Biochemist: The target is a DUF1934 domain-containing protein from Polycladospora coralii, possibly just one domain of it.

Target sequence: MIPVKLMIESVIESDEAVNPEVIKQEMTGHLTIQDDEWILRYLEFAGTDEEVRTSVKSNPSQVTVVRKGAISYRQVYRLDRQTTSLIHTMAGETEMVVQTLSYDRQRVGNQGEIELSFYLDNAQERLGKYRLSIKWLEGVEDESA

Starting binder, a 90-residue minibinder: MSEELKKALKKALKEALHFLLFSSSYSAEEIVELAMLSKKMEELLEKAENEKYEENSEEIEEEAEEAIKEFKKLKKEIEKELEEREEENN

Backbone model:
Amino acid sequence: MIPVKLMIESVIESDEAVNPEVIKQEMTGHLTIQDDEWILRYLEFAGTDEEVRTSVKSNPSQVTVVRKGAISYRQVYRLDRQTTSLIHTMAGETEMVVQTLSYDRQRVGNQGEIELSFYLDNAQERLGKYRLSIKWLEGVEDESA
Amino acid sequence: MSEELKKALKKALKEALHFLLFSSSYSAEEIVELAMLSKKMEELLEKAENEKYEENSEEIEEEAEEAIKEFKKLKKEIEKELEEREEENN
């Protein structure tokens, strides 16, 4: 396990001349590397009733995101097919369909990056295009204060 | 439901799911509120496209306007909290 500093950015891309909505987050976590597989793990809302554990598993063909806690889901991003996920919260369950448009990853020195773009659909229609960027710096201590 | 209102509802749902699925900077209560609003807006979009619900069109439009208003209010609260956390981290 390698301690990491994570920077995660998610963006809604829009067809309109309105600025895209951007969420940026920083946290610490851990990286495990097994051959071509990279596994990032981090904790959100630590010490609260709504704690969420997240793992991001990347190999050359796909990314699997698992979140467990106040929101729970397993979402797979791969270029060769659409995937489905069931999003579970206290409000119930909803089904989402992901169509991955691009997937790139690189790890150079003590830095790594995973970049995804995808469509997200519900049962009725295309909700929009999203971009997810996960960057990390390896060898950073767990304490982030 | 008017096309303008449908467009606003889709935009709100897209934004709500963005916060719900990809951000961890919220309170536990806000996660629940986002989930409830997302599900409500999704159901309203389904009803808007289904002939079975055309007789309830005015009620559905009122619910959509209310859901969008509730989401915009929640969005402002979340954005304020994110700004406050950034200031503390600087």
């Amino acid at each position: 396990m390698i301690p990491v500093k994570l920077m995660i950015e998610s963006v809604i891309e829009s067809d309109e001349a309105v600025n895209p909505e951007v969420i940026k987050q920083e946290m610490t976590g851990h990286l495990t590397i097994q051959d071509d597989e990279w596994i990032l793990r981090y904790l959100e809302f630590a010490g609260t009733d709504e704690e969420v554990r997240t793992s991001v598993k990347s190999n050359p063909s796909q990314v699997t995101v698992v979140r467990k806690g106040a929101i729970s889901y397993r979402q797979v991003y791969r270029l060769d097919r659409q995937t489905t996920s069931l999003i579970h919260t206290m409000a119930g369950e909803t089904e989402m369909v992901v169509q991955t448009l691009s997937y790139d990853r690189q790890r150079v020195g003590n830095q790594g990056e995973i970049e995804l773009s995808f469509y997200l659909d519900n049962a009725q229609e295309r909700l929009g295009k999203y971009r997810l960027s996960i960057k990390w710096l390896e060898g950073v201590e767990d304490e982030s204060a | 439901m008017s096309e303008e209102l449908k467009k606003a509802l889709k935009k709100a749902l897209k934004e709500a799911l963005h916060f719900l699925l990809f951000s961890s900077s919220y309170s536990a209560e806000e996660i629940v509120e986002l989930a409830m609003l997302s599900k409500k807006m999704e159901e309203l979009l389904e009803k808007a496209e289904n002939e079975k619900y055309e007789e309830n069109s005015e009620e559905i439009e009122e619910e959509a306007e209310e859901a969008i208003k509730e989401f915009k209010k929640l969005k402002k609260e979340i954005e304020k909290e994110l700004e406050e956390r950034e200031e503390e981290n600087n």

Where does the binder sit?

Structural biologist: Its first two helices lie against target strands and loops, including Ser10, Ile12, Ile23, Tyr73, Ile87 and Leu127. All structures and binding changes here are computed by a structure prediction model, not measured.

Biochemist: Each design alters the binder and is compared with the reference, the best so far. What do K14R and L21N do?

Structural biologist: They are predicted to be harmful. In the first helix, Lys14 rests on target Ile12 and Leu127, and Leu21 on target Tyr73 and Ile87. The variant has no reliable pose, though polar asparagine plausibly suits that greasy patch poorly.

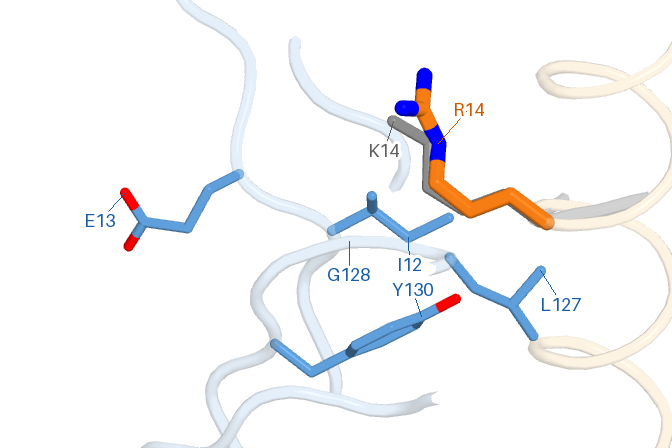
K14R near target Ile12, Leu127 and Tyr130, with the old side chain gray, the new one orange and target residues blue. Dashes in these pictures mark polar contacts in a single prediction; some don't hold up in repeat predictions, and the text doesn't count them.

Biochemist: And L21W with K39N?

Structural biologist: This design underperforms in silico, and its placement is uncertain. Tryptophan may be too bulky at 21, while shortening Lys39, in the second helix, could cost its hydrogen bond to the target's Glu93 backbone.

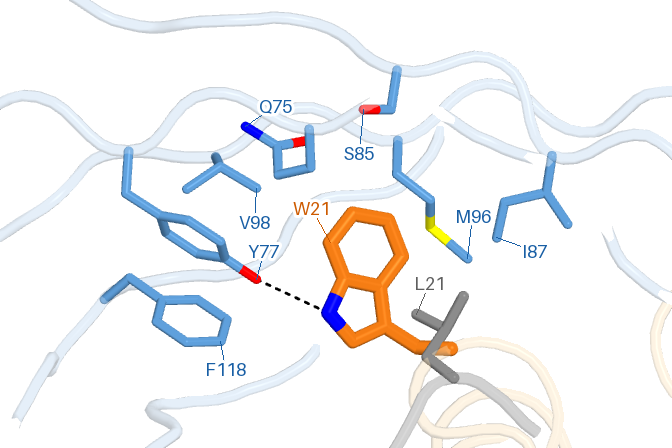
L21W beside target Tyr77, Ile87, Met96 and Phe118.

Biochemist: What about E15R and I31E?

Structural biologist: They are predicted to be harmless but no gain, so the reference stays. Arg15 turns a like-charge encounter with target Glu21 into a salt bridge, and Glu31 touches target Ile71 as well as Ala70. Hydrogen bonds to target Gln25 disappear, perhaps offsetting this.

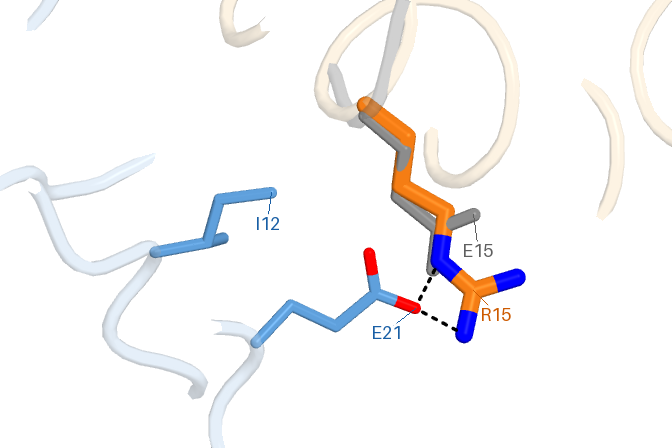
E15R with target Ile12 and Glu21.

Biochemist: K14E and F22W?

Structural biologist: These come out level in silico and are not kept. Glu14 retains lysine's packing and backbone bond to target Tyr130, suggesting positive charge is dispensable there. Trp22 still meets target Ser10 and Leu132, trading Phe118 for Ile8 and Val65.

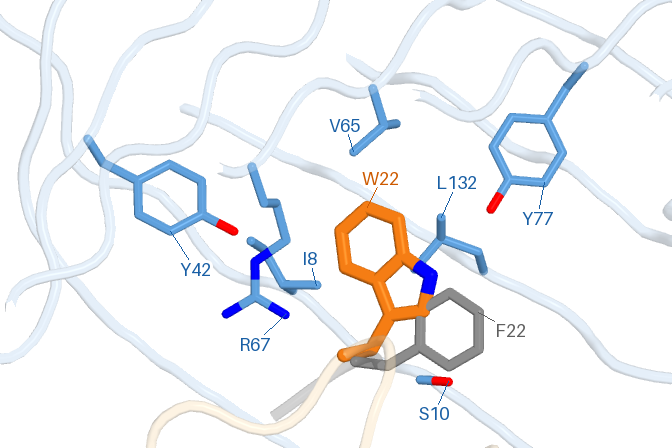
F22W among target Ile8, Ser10, Val65 and Leu132.

Biochemist: How do L20G and K39R fare?

Structural biologist: The pair is predicted to be harmful, with no dependable pose to inspect. Glycine removes the side chain covering target Ile71 and may loosen the helix; arginine may not reproduce lysine's bond to the target backbone.

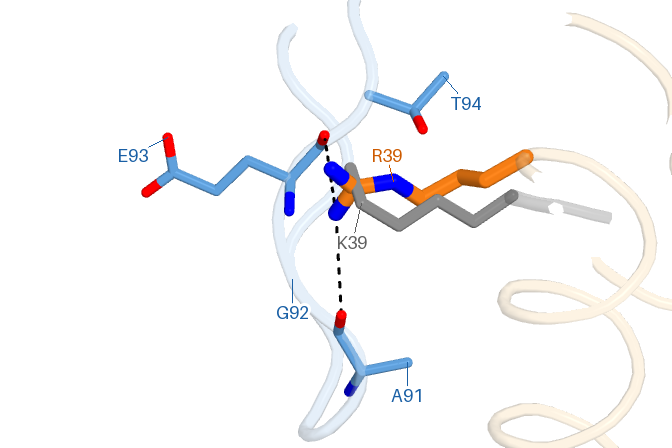
K39R near target Ala91, Gly92, Glu93 and Thr94.

Biochemist: A35Q and L45Y, both in the second helix?

Structural biologist: They are predicted to be harmless, leaving the reference unchanged. Where alanine simply touches target Thr89, Gln35 hydrogen-bonds to it and to the target's Gly92 backbone. Tyr45 leans on target Glu125, which leucine only grazes. The extra contacts bring no evident benefit.

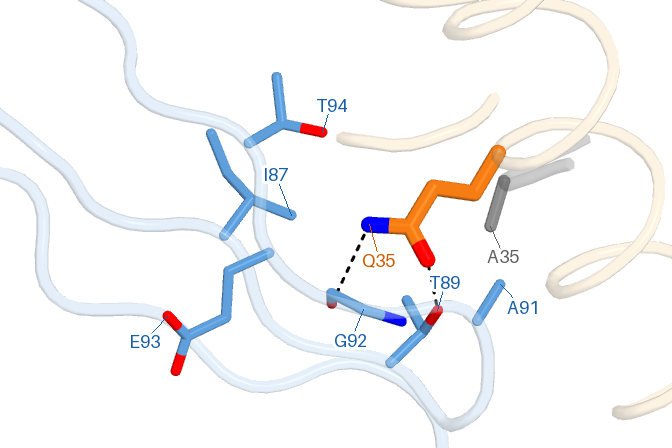
A35Q with target Thr89, Ala91 and Gly92.

Biochemist: What about K14R paired with A28K?

Structural biologist: It outperforms in silico and becomes the reference. Arg14 keeps lysine's contacts, adding packing on target Tyr130 and a hydrogen bond to the target's Leu127 backbone. Lys28 stays on target Glu50, gains a backbone bond to it and reaches target Met90. Either could contribute, and the earlier K14R result now points more toward L21N.

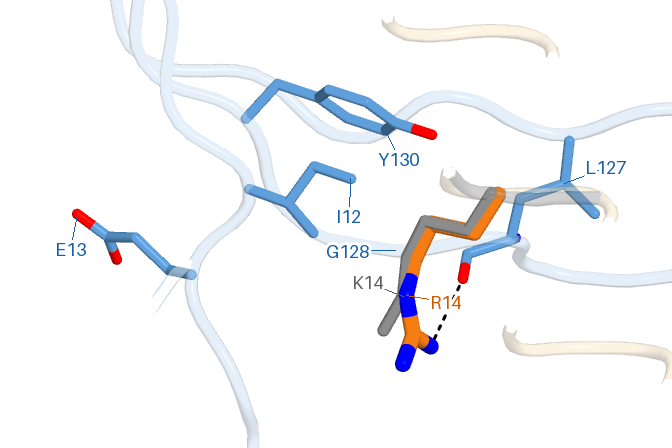
K14R with target Ile12, Leu127 and Tyr130.

Biochemist: S24W and K39V?

Structural biologist: Together they are predicted to be harmful. Ser24, in the loop after the first helix, hydrogen-bonds to target Glu44 and Arg67; tryptophan instead lies against target Ile23 and Gln25. Val39 has no side-chain donor for the target's Glu93 backbone. Either loss of polar contact could matter.

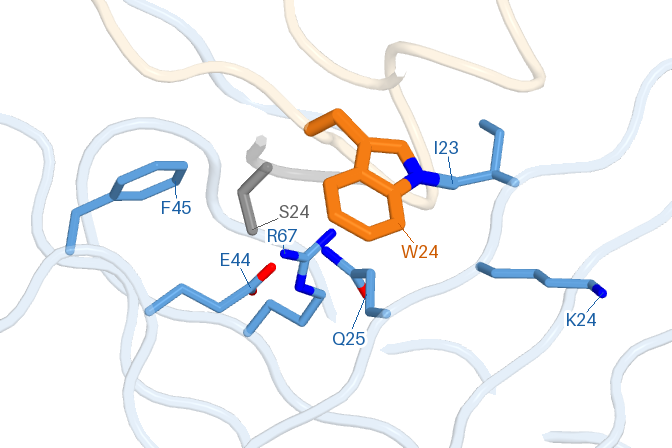
S24W near target Ile23, Gln25, Glu44 and Arg67.

Biochemist: And F19A with R85E?

Structural biologist: That design underperforms in silico. Ala19 hardly reaches target Ile23, which phenylalanine covers. In the third helix, Arg85 lies on target Phe45, whereas glutamate finds no lasting partner. Both substitutions give up packing, a likely cost.

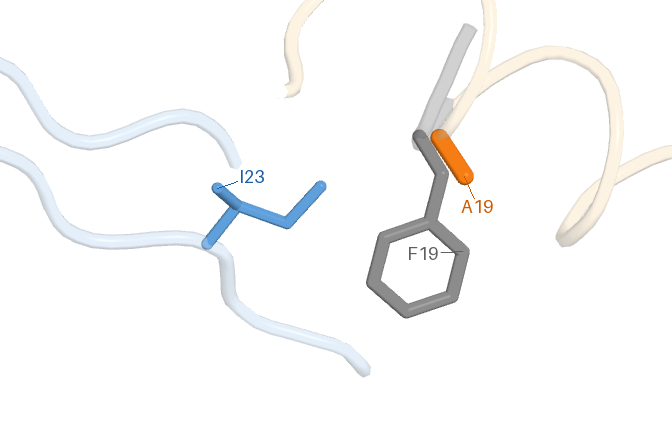
F19A beside target Ile23.

Biochemist: What happens with L13F and L21M?

Structural biologist: They are predicted to be helpful, and both enter the reference. Phe13 keeps leucine's contact with target Leu127 and extends to target Asn122. Met21 preserves the packing on target Tyr73 and Ile87 and the backbone bonds to target Arg67 and Tyr73. A flexible hydrophobic chain may fit where asparagine and tryptophan seem not to, though Phe13 could supply the gain.

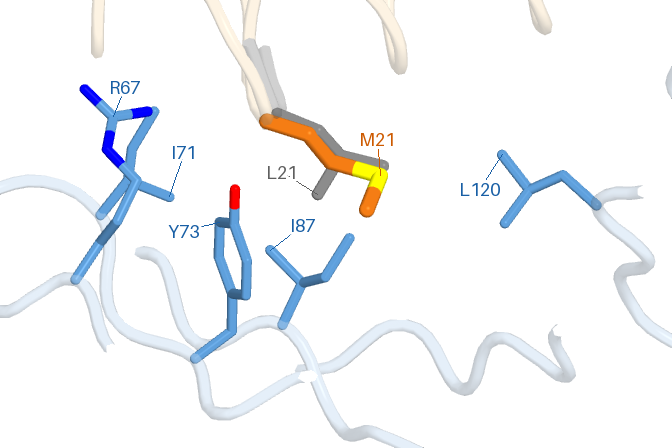
L21M with target Arg67, Tyr73 and Ile87.

Biochemist: L17F and S24R?

Structural biologist: This pair underperforms badly in silico. Phe17 adds target Thr94 and Leu127 to leucine's Met96 contact, but Arg24 gives up serine's hydrogen bonds to target Gln25 and rests on target Ile23. As with tryptophan, a large residue may not suit this loop, although Phe17 might also crowd the interface.

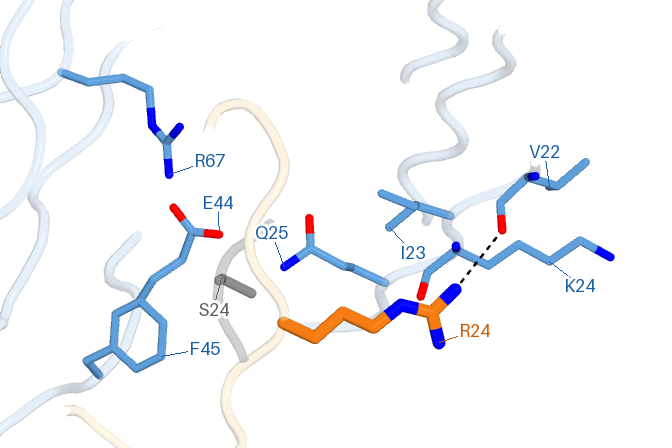
S24R near target Ile23, Gln25 and Glu44.

Biochemist: What do Y26E and E49K do?

Structural biologist: They outperform by a wide margin in silico and are carried forward. In the binder's loop, Tyr26 only brushes target Phe45 and Glu50, while glutamate settles against Phe45, as binder Ser24 now does. Lys49 removes a negative charge near target Glu125 and hydrogen-bonds to the target's Ala123 backbone. Better loop seating and less repulsion are both plausible causes.

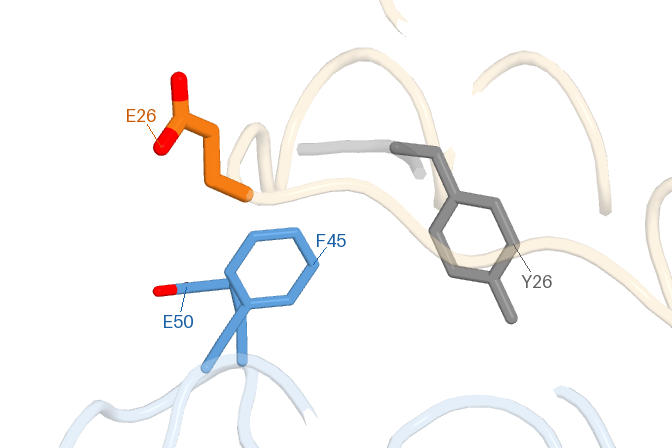
Y26E near target Phe45 and Glu50, with the old binder laid onto the new pose.

Biochemist: I31T and M36L?

Structural biologist: They are predicted to be harmless, without displacing the reference. Thr31 keeps target Ile71 but loses Glu50 and Ala70, and Leu36 draws back from target Ala91. These second-helix contacts seem to tolerate trimming.

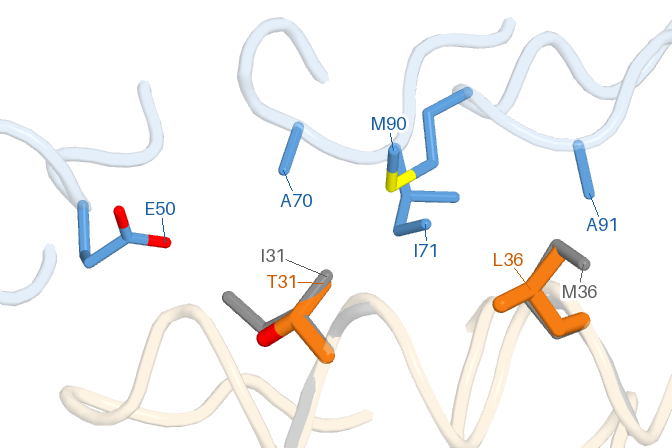
I31T and M36L with target Glu50, Ala70, Ile71 and Ala91.

Biochemist: How about H18L with A67V?

Structural biologist: The combination is predicted to be very harmful. His18, in the first helix, hydrogen-bonds to both the side chain and backbone of target Ser10. Leucine retains much of the packing, including target Ile12, Ile23 and Tyr130, but makes neither bond. Binder position 67 has no stable target contact either way, so His18's loss is the likelier cause.

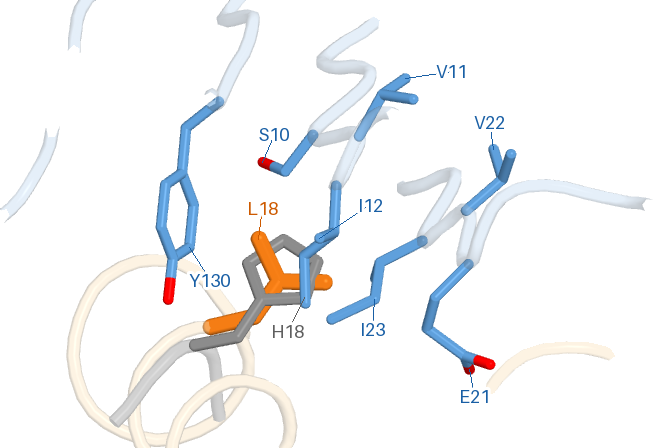
H18L among target Ser10, Ile12, Ile23 and Tyr130.

Biochemist: E26L and K49M?

Structural biologist: They underperform in silico. Leu26 slips away from target Phe45, and Met49 rests on target Glu125 without lysine's bond to the Ala123 backbone. Since methionine is uncharged, merely avoiding repulsion at 49 may be insufficient, or the cost may lie at 26.

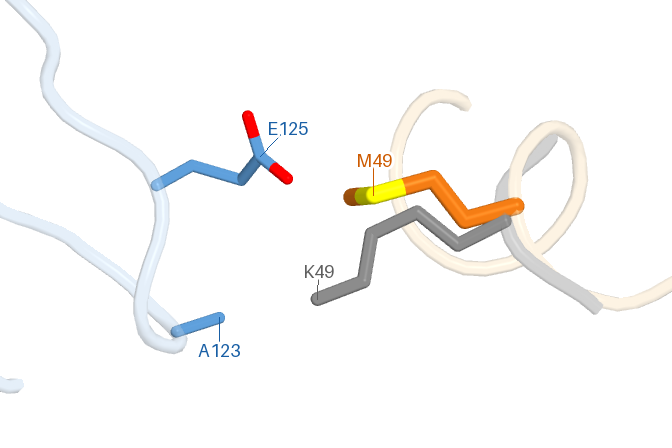
K49M with target Ala123 and Glu125.

Biochemist: And A35M with R85P?

Structural biologist: These are predicted to be harmful. Met35 spreads beyond alanine's target Thr89 and Met90 patch to reach Ile87 and Ala91 through Thr94. Pro85 loses arginine's contact with target Phe45 and may disrupt the third helix. Because glutamine is tolerated at 35, proline is the stronger suspect.

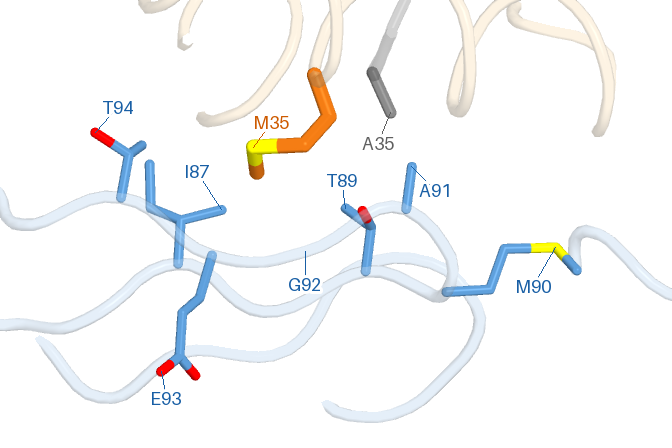
A35M beside target Ile87 and Thr89 through Thr94.

Biochemist: What about H18Y and I31Y?

Structural biologist: The design underperforms severely in silico. Tyr18 bonds to the target backbone at Ser10, Glu21 and Ile23 but loses the Ser10 side-chain bond, and binder Arg14 loses its bond to target Tyr130. Tyr31 keeps target Ala70 and Ile71 while leaving Glu50. The larger ring at 18 may unsettle its neighbors, though Tyr31 could share the blame.

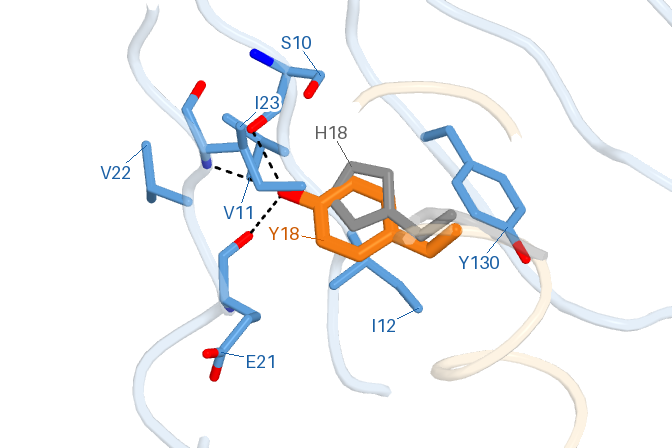
H18Y with target Ser10, Glu21, Ile23 and Tyr130.

Biochemist: H18L alongside V32D?

Structural biologist: This is predicted to be harmful. Leu18 again lacks both bonds to target Ser10. Asp32 still touches target Met90, but puts a charge where valine offers a hydrophobic surface. The binder's loop also lets go of target Phe45. Three different pairings now implicate the loss of His18.

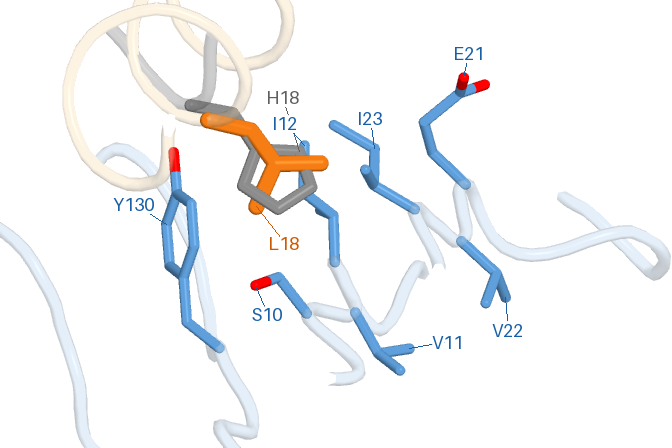
H18L near target Ser10, Ile12, Glu21 and Ile23.

Biochemist: F19I and A35G?

Structural biologist: They underperform in silico. Ile19, like alanine there, scarcely meets target Ile23, suggesting that phenylalanine's reach matters. Gly35 gives up alanine's packing on target Thr89 and Met90 and may weaken the helix.

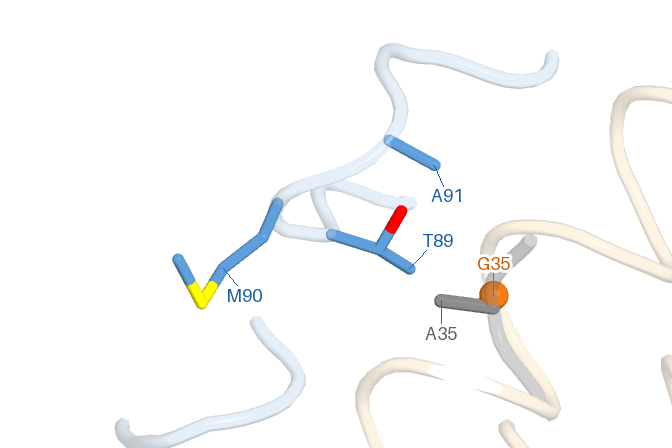
A35G with target Thr89, Met90 and Ala91.

Biochemist: Which design is best overall?

Structural biologist: The one carrying L13F, K14R, L21M, Y26E, A28K and E49K. It far outperforms the start in silico, with a confidently modelled interface.

Final sequence: MSEELKKALKKAFREALHFLMFSSSESKEEIVELAMLSKKMEELLEKAKNEKYEENSEEIEEEAEEAIKEFKKLKKEIEKELEEREEENN

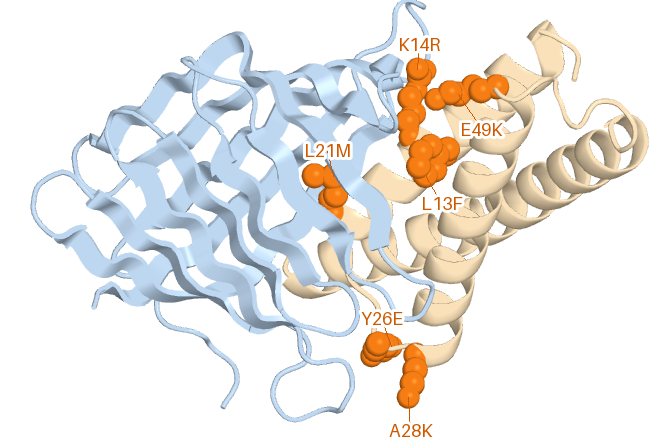
The whole final complex, with the target pale blue, the binder pale orange and side chains that differ from the start as orange spheres.

Biochemist: So what does this target want from a binder?

Structural biologist: The substitutions come in pairs, so individual roles are inferences. On the binder's first helix, the predictions favor histidine at 18 for target Ser10, phenylalanine at 19 for target Ile23, and a flexible hydrophobic residue at 21 for target Tyr73 and Ile87. Phe13 and Arg14 suit the surface around target Leu127, with Leu20 covering target Ile71 and an aromatic at 22 against target Leu132.

Further along the binder, they favor a small hydrogen-bonding serine at 24, Glu26 and Arg85 against target Phe45, Lys28 by target Glu50, and Lys39 and Lys49 reaching the target backbone. Binder positions 31 and 36 appear more forgiving.

They disfavor replacing His18, bulk at 24, asparagine or tryptophan at 21, and glycine or proline at the helical contacts sampled. Extra contacts alone do not reliably improve predicted binding.